Substitutions in a nanobody against a YciI family protein

The target, a YciI family protein from Pseudonocardiaceae: MIVLELAFTDAPERLAARPAHRQRLAELHADGRLVMAGPWSDDSGALLIFRTDRAGLDEIMATDPYYSTPGVTIAALREWQPIIE

The starting binder, a 119-residue nanobody: EVQLLESGGGLVQPGGSLRLSCAASGRNVSFYPMAWFRQAPGKERELVSEIDYNGYTKYADSVKGRFTISRDNSKNTLYLQMNSLKPEDTAVYYCNAADLWNGKIYNYWGQGTLVTVSS

In silico complex, binder last:
């Protein structure tokens, strides 16, 4: 699995892009590529857990303009092997 | 692996223009911070320009207003438009991509393309 962490700053473009992004996350969740996702409780960033390889995640990110939107920074991108699911 | 291949270098007169390209392969680099560096003979490699995945750009003071960095994610390619070229811009230009992966930064470099600005 791959863990993606995002960090947010104030930008109106981020909030404008969020509804379309959340719709894409719902589609990825429905097809099993996204395990779970959500913002930190203070909205300072988000955590996303993907059931893909790196190439699959690169394609997902390239097709969603949210990740290149002002106010969105990639804080971490890491492989993860859960022992409890 | 990310592989970077620069092109577009050559001989040009002072005041002329060149456009450098850096084609990335092996991975989609849309979310890699990318940069152009240059190295003139007898000098250390220096940062020329950088672009992040949010579209924010930075330029060395010596090239501000003359050079423009851009990227075309549909072609997995980075560009440097160089206008009003001067003899001091003569150098080998290198493409750089930085991948943050598993808590480490992996820097990828091209082989370079030579730009010569001479009368």
């Amino acid at each position: 699995m791959i863990v993606l962490e995002l960090a947010f700053t104030d930008a109106p473009e981020r909030l404008a892009a969020r509804p379309a992004h959340r719709q894409r996350l719902a589609e990825l969740h429905a097809d099993g590529r996204l395990v779970m996702a959500g913002p930190w409780s203070d909205d300072s960033g988000a955590l996303l857990i993907f059931r893909t390889d790196r190439a699959g995640l690169d394609e997902i990110m390239a097709t969603d303009p949210y990740y290149s939107t002002p106010g969105v920074t990639i804080a971490a991108l890491r492989e993860w092997q859960p022992i409890i699911e | 692996e990310v592989q970077l291949l620069e092109s577009g270098g050559g001989l040009v007169q002072p005041g002329g223009s060149l456009r450098l390209s850096c084609a990335a392969s092996g991975r989609n680099v849309s979310f890699y911070p990318m940069a152009w560096f240059r190295q003139a003979p007898g000098k250390e490699r220096e940062l020329v320009s950088e672009i992040d995945y949010n579209g924010y750009t930075k330029y060395a003071d010596s090239v501000k207003g003359r050079f423009t960095i851009s990227r075309d994610n549909s072609k997995n390619t980075l560009y440097l438009q160089m206008n009003s070229l001067k003899p001091e811009d003569t150098a080998v230009y290198y493409c750089n991509a930085a991948d943050l992966w598993n808590g480490k930064i992996y820097n990828y470099w091209g082989q370079g393309t030579l730009v010569t600005v001479s009368s």

The site spans helical target residues (R54, D58, M61, A62, Y67, S68), a loop (T69 to G71) and strand residues (I2, V72 to I74, L77 to E79). Numbering runs sequentially along each chain and follows no antibody scheme.

Every structure and outcome here comes from computer prediction, with nothing measured at the bench. Each round modifies the best design so far, called the reference, and is compared with it. The first reference is the starting nanobody, which cannot be placed on the target with confidence.

Round 1. Three binder residues change: N to H at position 54 in CDR2, and W to K at 101 and N to Y at 102 in CDR3. None has known contacts yet. The variant is predicted to bind more weakly and is dropped. Its placement is also uncertain, so contacts cannot explain why.

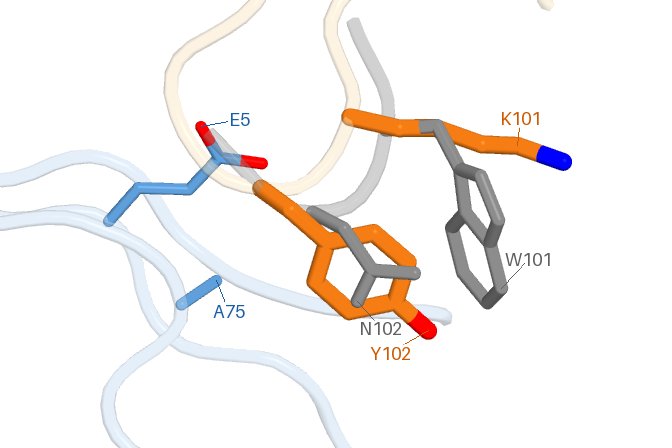
W to K at 101 and N to Y at 102 near target E5 and A75, with the old binder laid onto the new pose (old side chains gray, new ones orange, target residues blue). Throughout, dashed lines are the polar contacts of just the one model drawn; the description keeps to bonds found in a majority of the models.

Round 2. The substitution is N to K at position 102 alone, again with no known contacts to lose. Predicted binding is weaker, and the reference stays. The long, positive lysine brings no reliable pose, leaving the cause open.

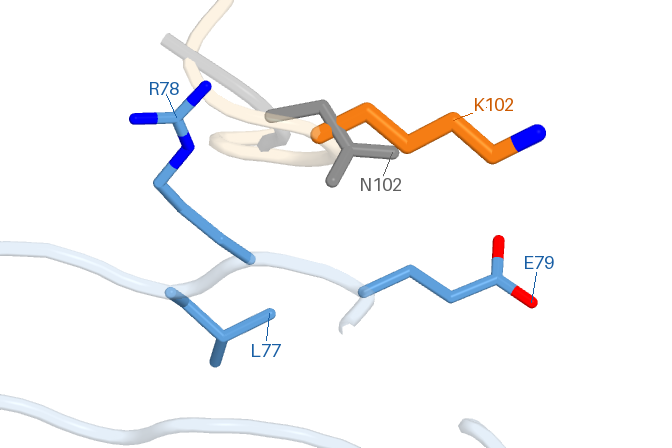
N to K at 102, with target L77, R78 and E79.

Round 3. Next is W to F at position 101, a smaller aromatic at a position with no established partners. This design is predicted to bind more tightly and becomes the reference. A credible pose appears, with F101 against target R54, L77, R78 and E79. The ring probably suits the leucine and the hydrocarbon stems of those charged side chains.

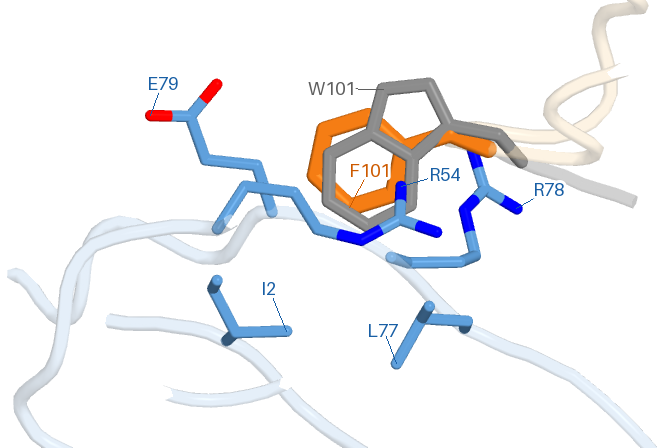
W to F at 101, with target I2, R54, L77, R78 and E79.

Round 4. N to Y at position 28 in CDR1 comes with F to Q at 101. The asparagine rests against target D58, and the phenylalanine occupies the patch around L77. The pair is predicted to bind far more weakly, loses its defined pose and is discarded. Replacing the ring with a polar amide is a plausible cause, though the tyrosine may share the blame.

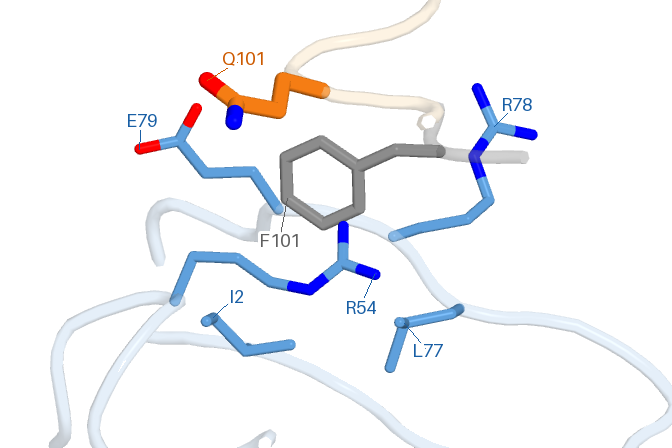
F to Q at 101 near target I2, R54 and L77 to E79, with the variant laid onto the earlier pose.

Round 5. The substitutions are Y to N at position 53, L to K at 100 and F to W at 101. Y53 lies against target I74 and hydrogen-bonds to its backbone, L100 grazes L77, and F101 covers its patch. The trio is predicted to bind more tightly and is kept.

Binder N53 now hydrogen-bonds to the backbone of target Y67 and V72, K100 still only grazes L77, and W101 extends the ring's contacts to I2. Binder N54 gains a hydrogen bond to the V72 backbone, and N102 one to E79. In CDR1, R27 loses its packing with target R54, and N28 and Y32 lose contacts with D58. Since tryptophan was there at the start, the advance over the original lies with positions 53 and 100, and the new backbone bonds make 53 the likelier contributor.

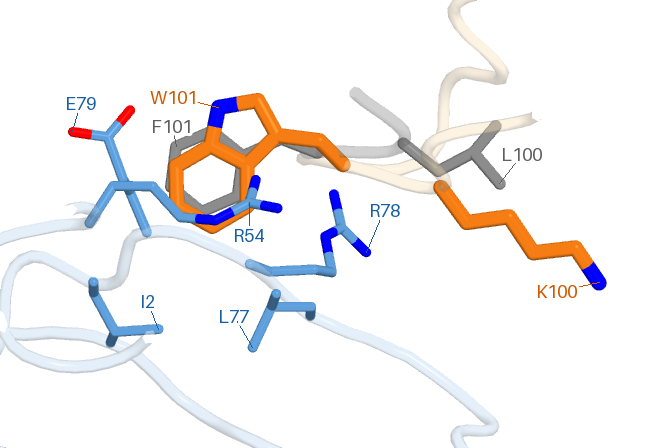
F to W at 101 and L to K at 100, with target I2, R54, L77, R78 and E79.

Round 6. Position 102 goes from N to D. The asparagine pairs backbone to backbone with target L77, lies against E79, and hydrogen-bonds to both its backbone and its side chain. Weaker binding is predicted, so N102 stays. Aspartate keeps the backbone bonds and adds a salt bridge to R78, but loses the bond to E79's side chain. Unlike an amide, it cannot donate a hydrogen bond to that carboxylate, and it probably repels it.

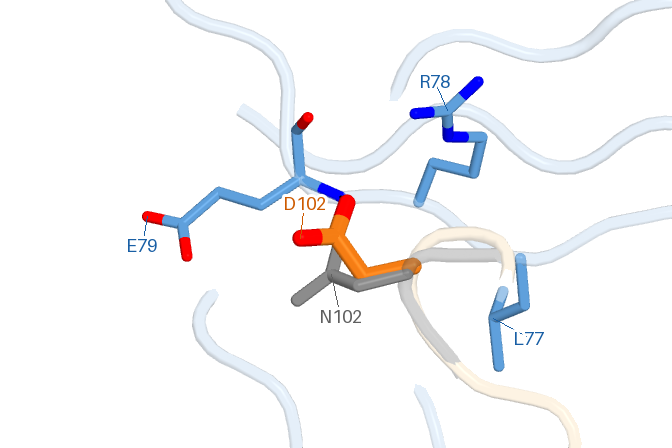
N to D at 102, with target L77, R78 and E79.

Round 7. N to I at position 53 replaces the amide that bonds to the backbone of target Y67 and V72. The variant is predicted to bind more weakly and is set aside. Isoleucine settles against I74, and binder F31 picks up contact with S68, but that packing apparently cannot repay the lost hydrogen bonds.

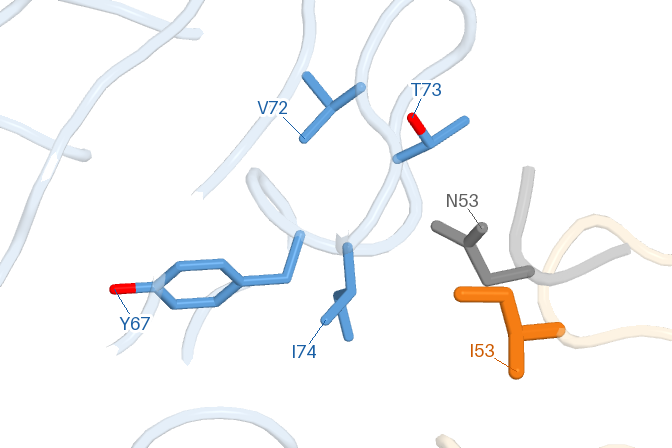
N to I at 53, with target Y67, V72, T73 and I74.

Round 8. N to Y at position 28 is now tried alone, where the asparagine just brushes target A62. The prediction is weaker binding, and the reference holds. Tyrosine makes fuller contact with A62, so the contacts offer no clear reason for the loss.

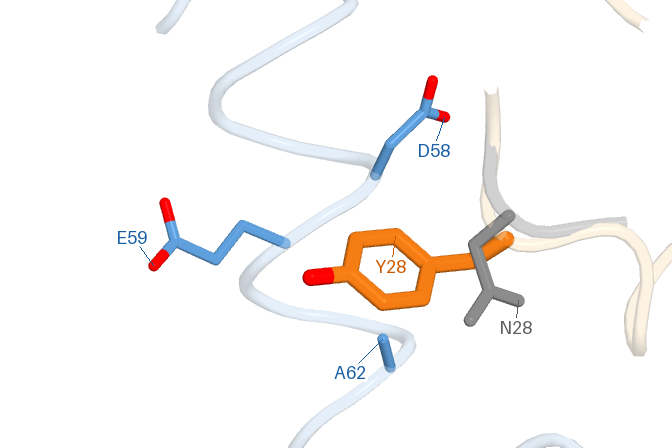
N to Y at 28, with target D58, E59 and A62.

Round 9. R to M at position 27 accompanies N to G at 53. R27 sits near the similarly positive target R54, while N53 holds the Y67 and V72 backbone. Together they are predicted to bind more weakly and are not kept. Methionine finds no lasting partner, glycine only skims T73, and binder N54 loses its bond to V72. Any relief of repulsion seems outweighed by the loosening of CDR2.

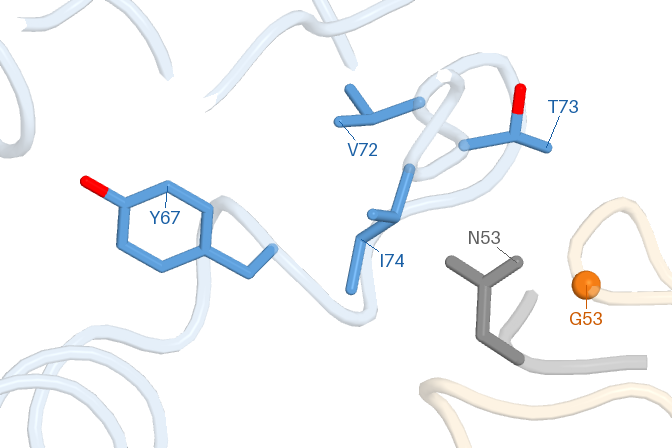
N to G at 53, with target Y67, V72, T73 and I74.

Round 10. This round combines N to Y at position 53, Y to N at 56 and N to H at 102. Y56 has no consistent target contact, while the asparagines bond to Y67 and V72, and to L77 and E79, respectively. Predicted binding is far weaker, and the variant is rejected. No trustworthy pose remains, perhaps because both hydrogen-bonding sites are disturbed at once.

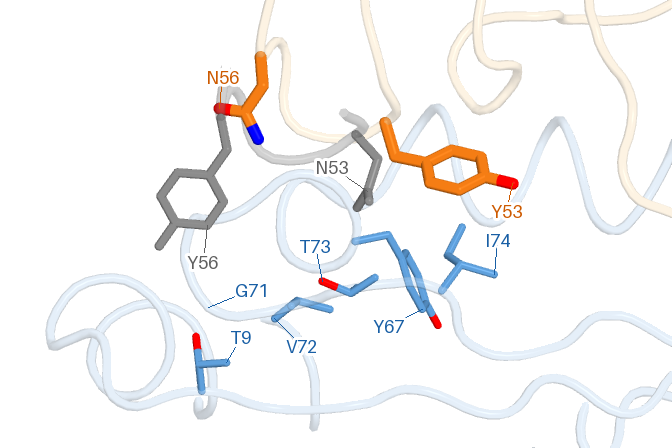
N to Y at 53 and Y to N at 56, with target T9, Y67 and G71 to I74.

Round 11. In CDR3, K to N at position 100 joins N to Y at 102. The lysine lightly touches target L77, and the asparagine bonds to L77 and E79. The design is predicted to bind much more weakly and goes no further. Its placement becomes uncertain. Position 102 had more to lose and is the likelier cause, although the two are not separated.

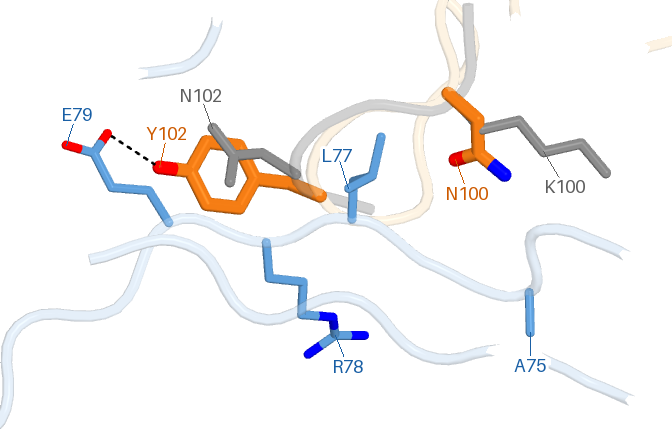
N to Y at 102 and K to N at 100, with target A75, L77, R78 and E79.

Round 12. The substitutions are F to R at position 31, D to E at 99 and G to S at 103. F31 nestles against target M61, A62 and Y67, D99 forms a salt bridge with R54, and G103 skims R78. Far weaker binding is predicted, with no dependable pose, and all three are dropped. Arginine may suit that hydrophobic patch poorly, or the longer acid may misalign the salt bridge.

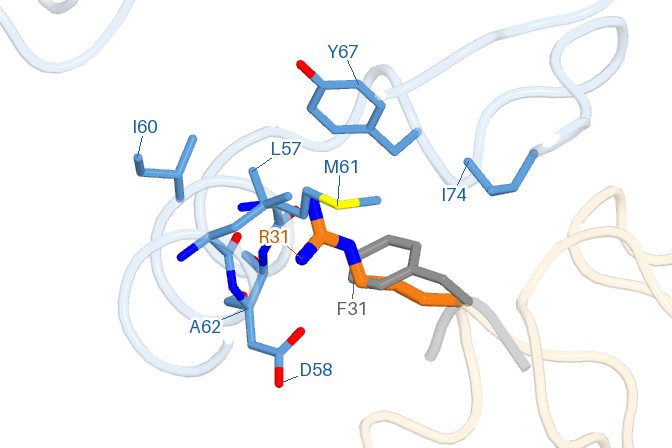
F to R at 31 near target M61, A62, Y67 and I74, with the variant laid onto the earlier pose.

Round 13. N to F at position 53 puts a ring in place of the amide bonded to the backbone of target Y67 and V72. This variant is predicted to bind far more weakly, so N53 remains. The binder no longer docks convincingly. Phenylalanine is bulky and cannot hydrogen-bond through its side chain, which probably makes it a poor match for exposed backbone.

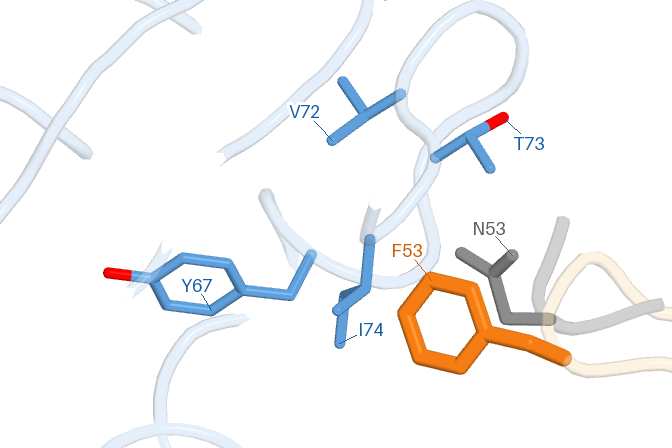
N to F at 53, with target Y67, V72, T73 and I74.

Round 14. Y to S at position 56 shrinks a CDR2 residue that has no regular partner on the target. The result is predicted to bind more tightly and takes over as the reference. Serine has no regular partner either, so direct contacts do not explain the gain.

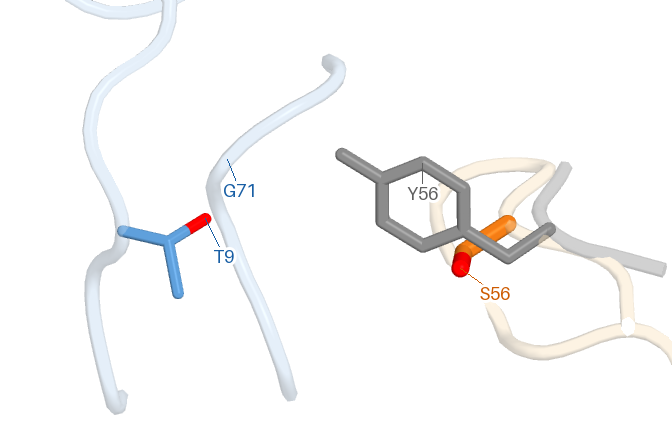
Y to S at 56, with target T9 and G71.

Round 15. CDR1 receives F to I at position 31 and Y to M at 32. F31 touches target M61, A62 and Y67, and Y32 hydrogen-bonds to R54. Tighter binding is predicted, and both are carried forward. I31 keeps only the M61 contact and M32 just grazes R54, but binder R27 gains a salt bridge to D58, and framework N73 a hydrogen bond to target S68. The slimmer pair may let the binder sit differently against the helices, though neither is tested alone.

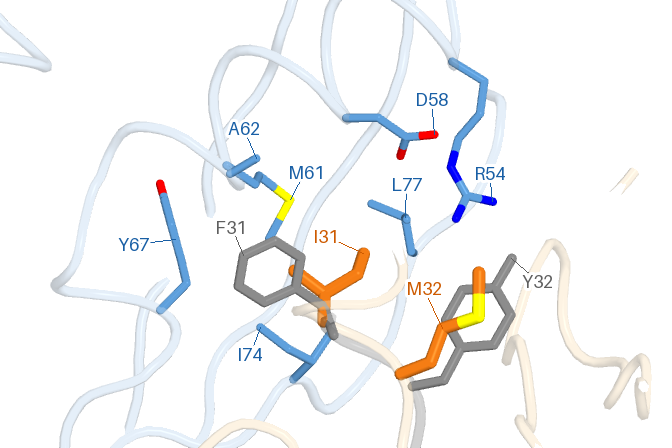
F to I at 31 and Y to M at 32, with target R54, D58, M61, A62 and Y67.

Round 16. R to W at position 27 is paired with N to Y at 28. R27 bridges to target D58 while lying near R54, and N28 rests on A62. The variant is predicted to bind far more weakly and is discarded. W27 contacts L57, M61, I74 and L77 and hydrogen-bonds to D58, Y28 moves to R54 and L77, and I31 reaches I74. The salt bridge and the bond from binder N73 to S68 are gone. The rings seem to pull CDR1 into a less favorable position despite the added packing.

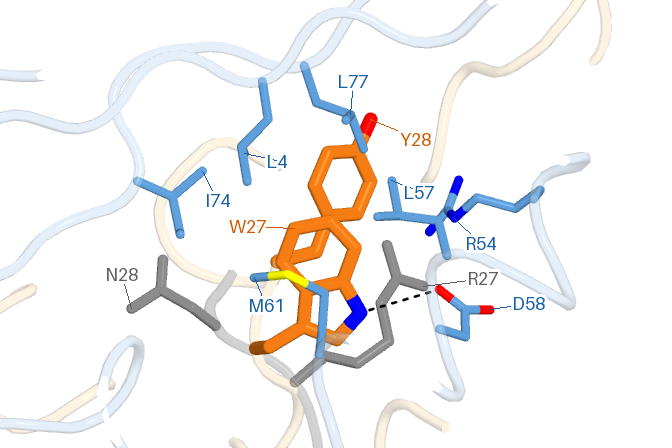
R to W at 27 and N to Y at 28 near target R54, L57, D58, M61, I74 and L77, with the old binder laid onto the new pose.

Round 17. N to S at position 28 comes with N to F at 102. N28 touches target A62, and N102 bonds to L77 and E79. Predicted binding is much weaker, and the reference stands. S28 hardly reaches A62. F102 retains the backbone pairing with L77 and leans on R78 but loses the bonds to E79, which is probably the larger cost.

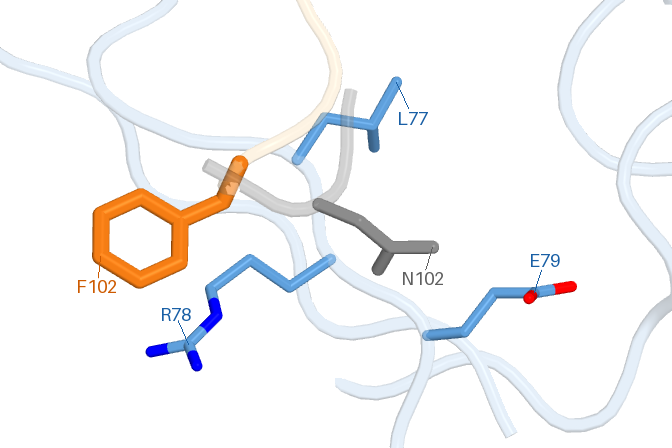
N to F at 102, with target L77, R78 and E79.

The best design overall is the one from round 15: EVQLLESGGGLVQPGGSLRLSCAASGRNVSIMPMAWFRQAPGKERELVSEIDNNGSTKYADSVKGRFTISRDNSKNTLYLQMNSLKPEDTAVYYCNAADKWNGKIYNYWGQGTLVTVSS

It differs from the start by I31, M32, N53, S56 and K100, has a confidently modelled interface, and is predicted to bind far more tightly.

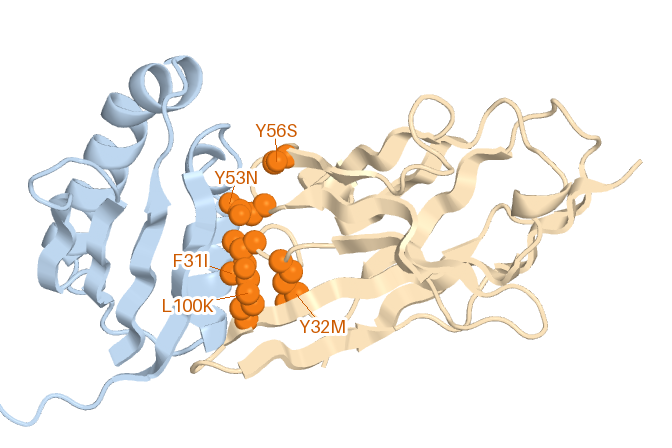
The final complex, target pale blue and binder pale orange, with side chains that differ from the start as orange spheres.

The predictions favor small amides facing this target's exposed backbone. Binder N53 bonds to the backbone of Y67, V72 and I74, with binder N54 engaging V72 and T73. N102 pairs with L77 and bonds to E79. Beside it, position 101 appears to need an aromatic ring, here tryptophan, over target I2, R54 and L77 to E79.

Along the helices, the favored design pairs binder D99 with target R54 and binder R27 with D58. It adds modest packing from I31 on M61 and N28 on A62, plus a hydrogen bond from framework N73 to S68. Serine is preferred to tyrosine at 56, for reasons that remain unclear.

The predictions argue against hydrophobic side chains at 53, charges or rings at 102, and tyrosine at 28. On less direct evidence, they also disfavor lysine or glutamine at 101, tryptophan at 27 and arginine at 31. Extra packing is a poor trade in these models when it costs a well-placed amide its hydrogen bonds.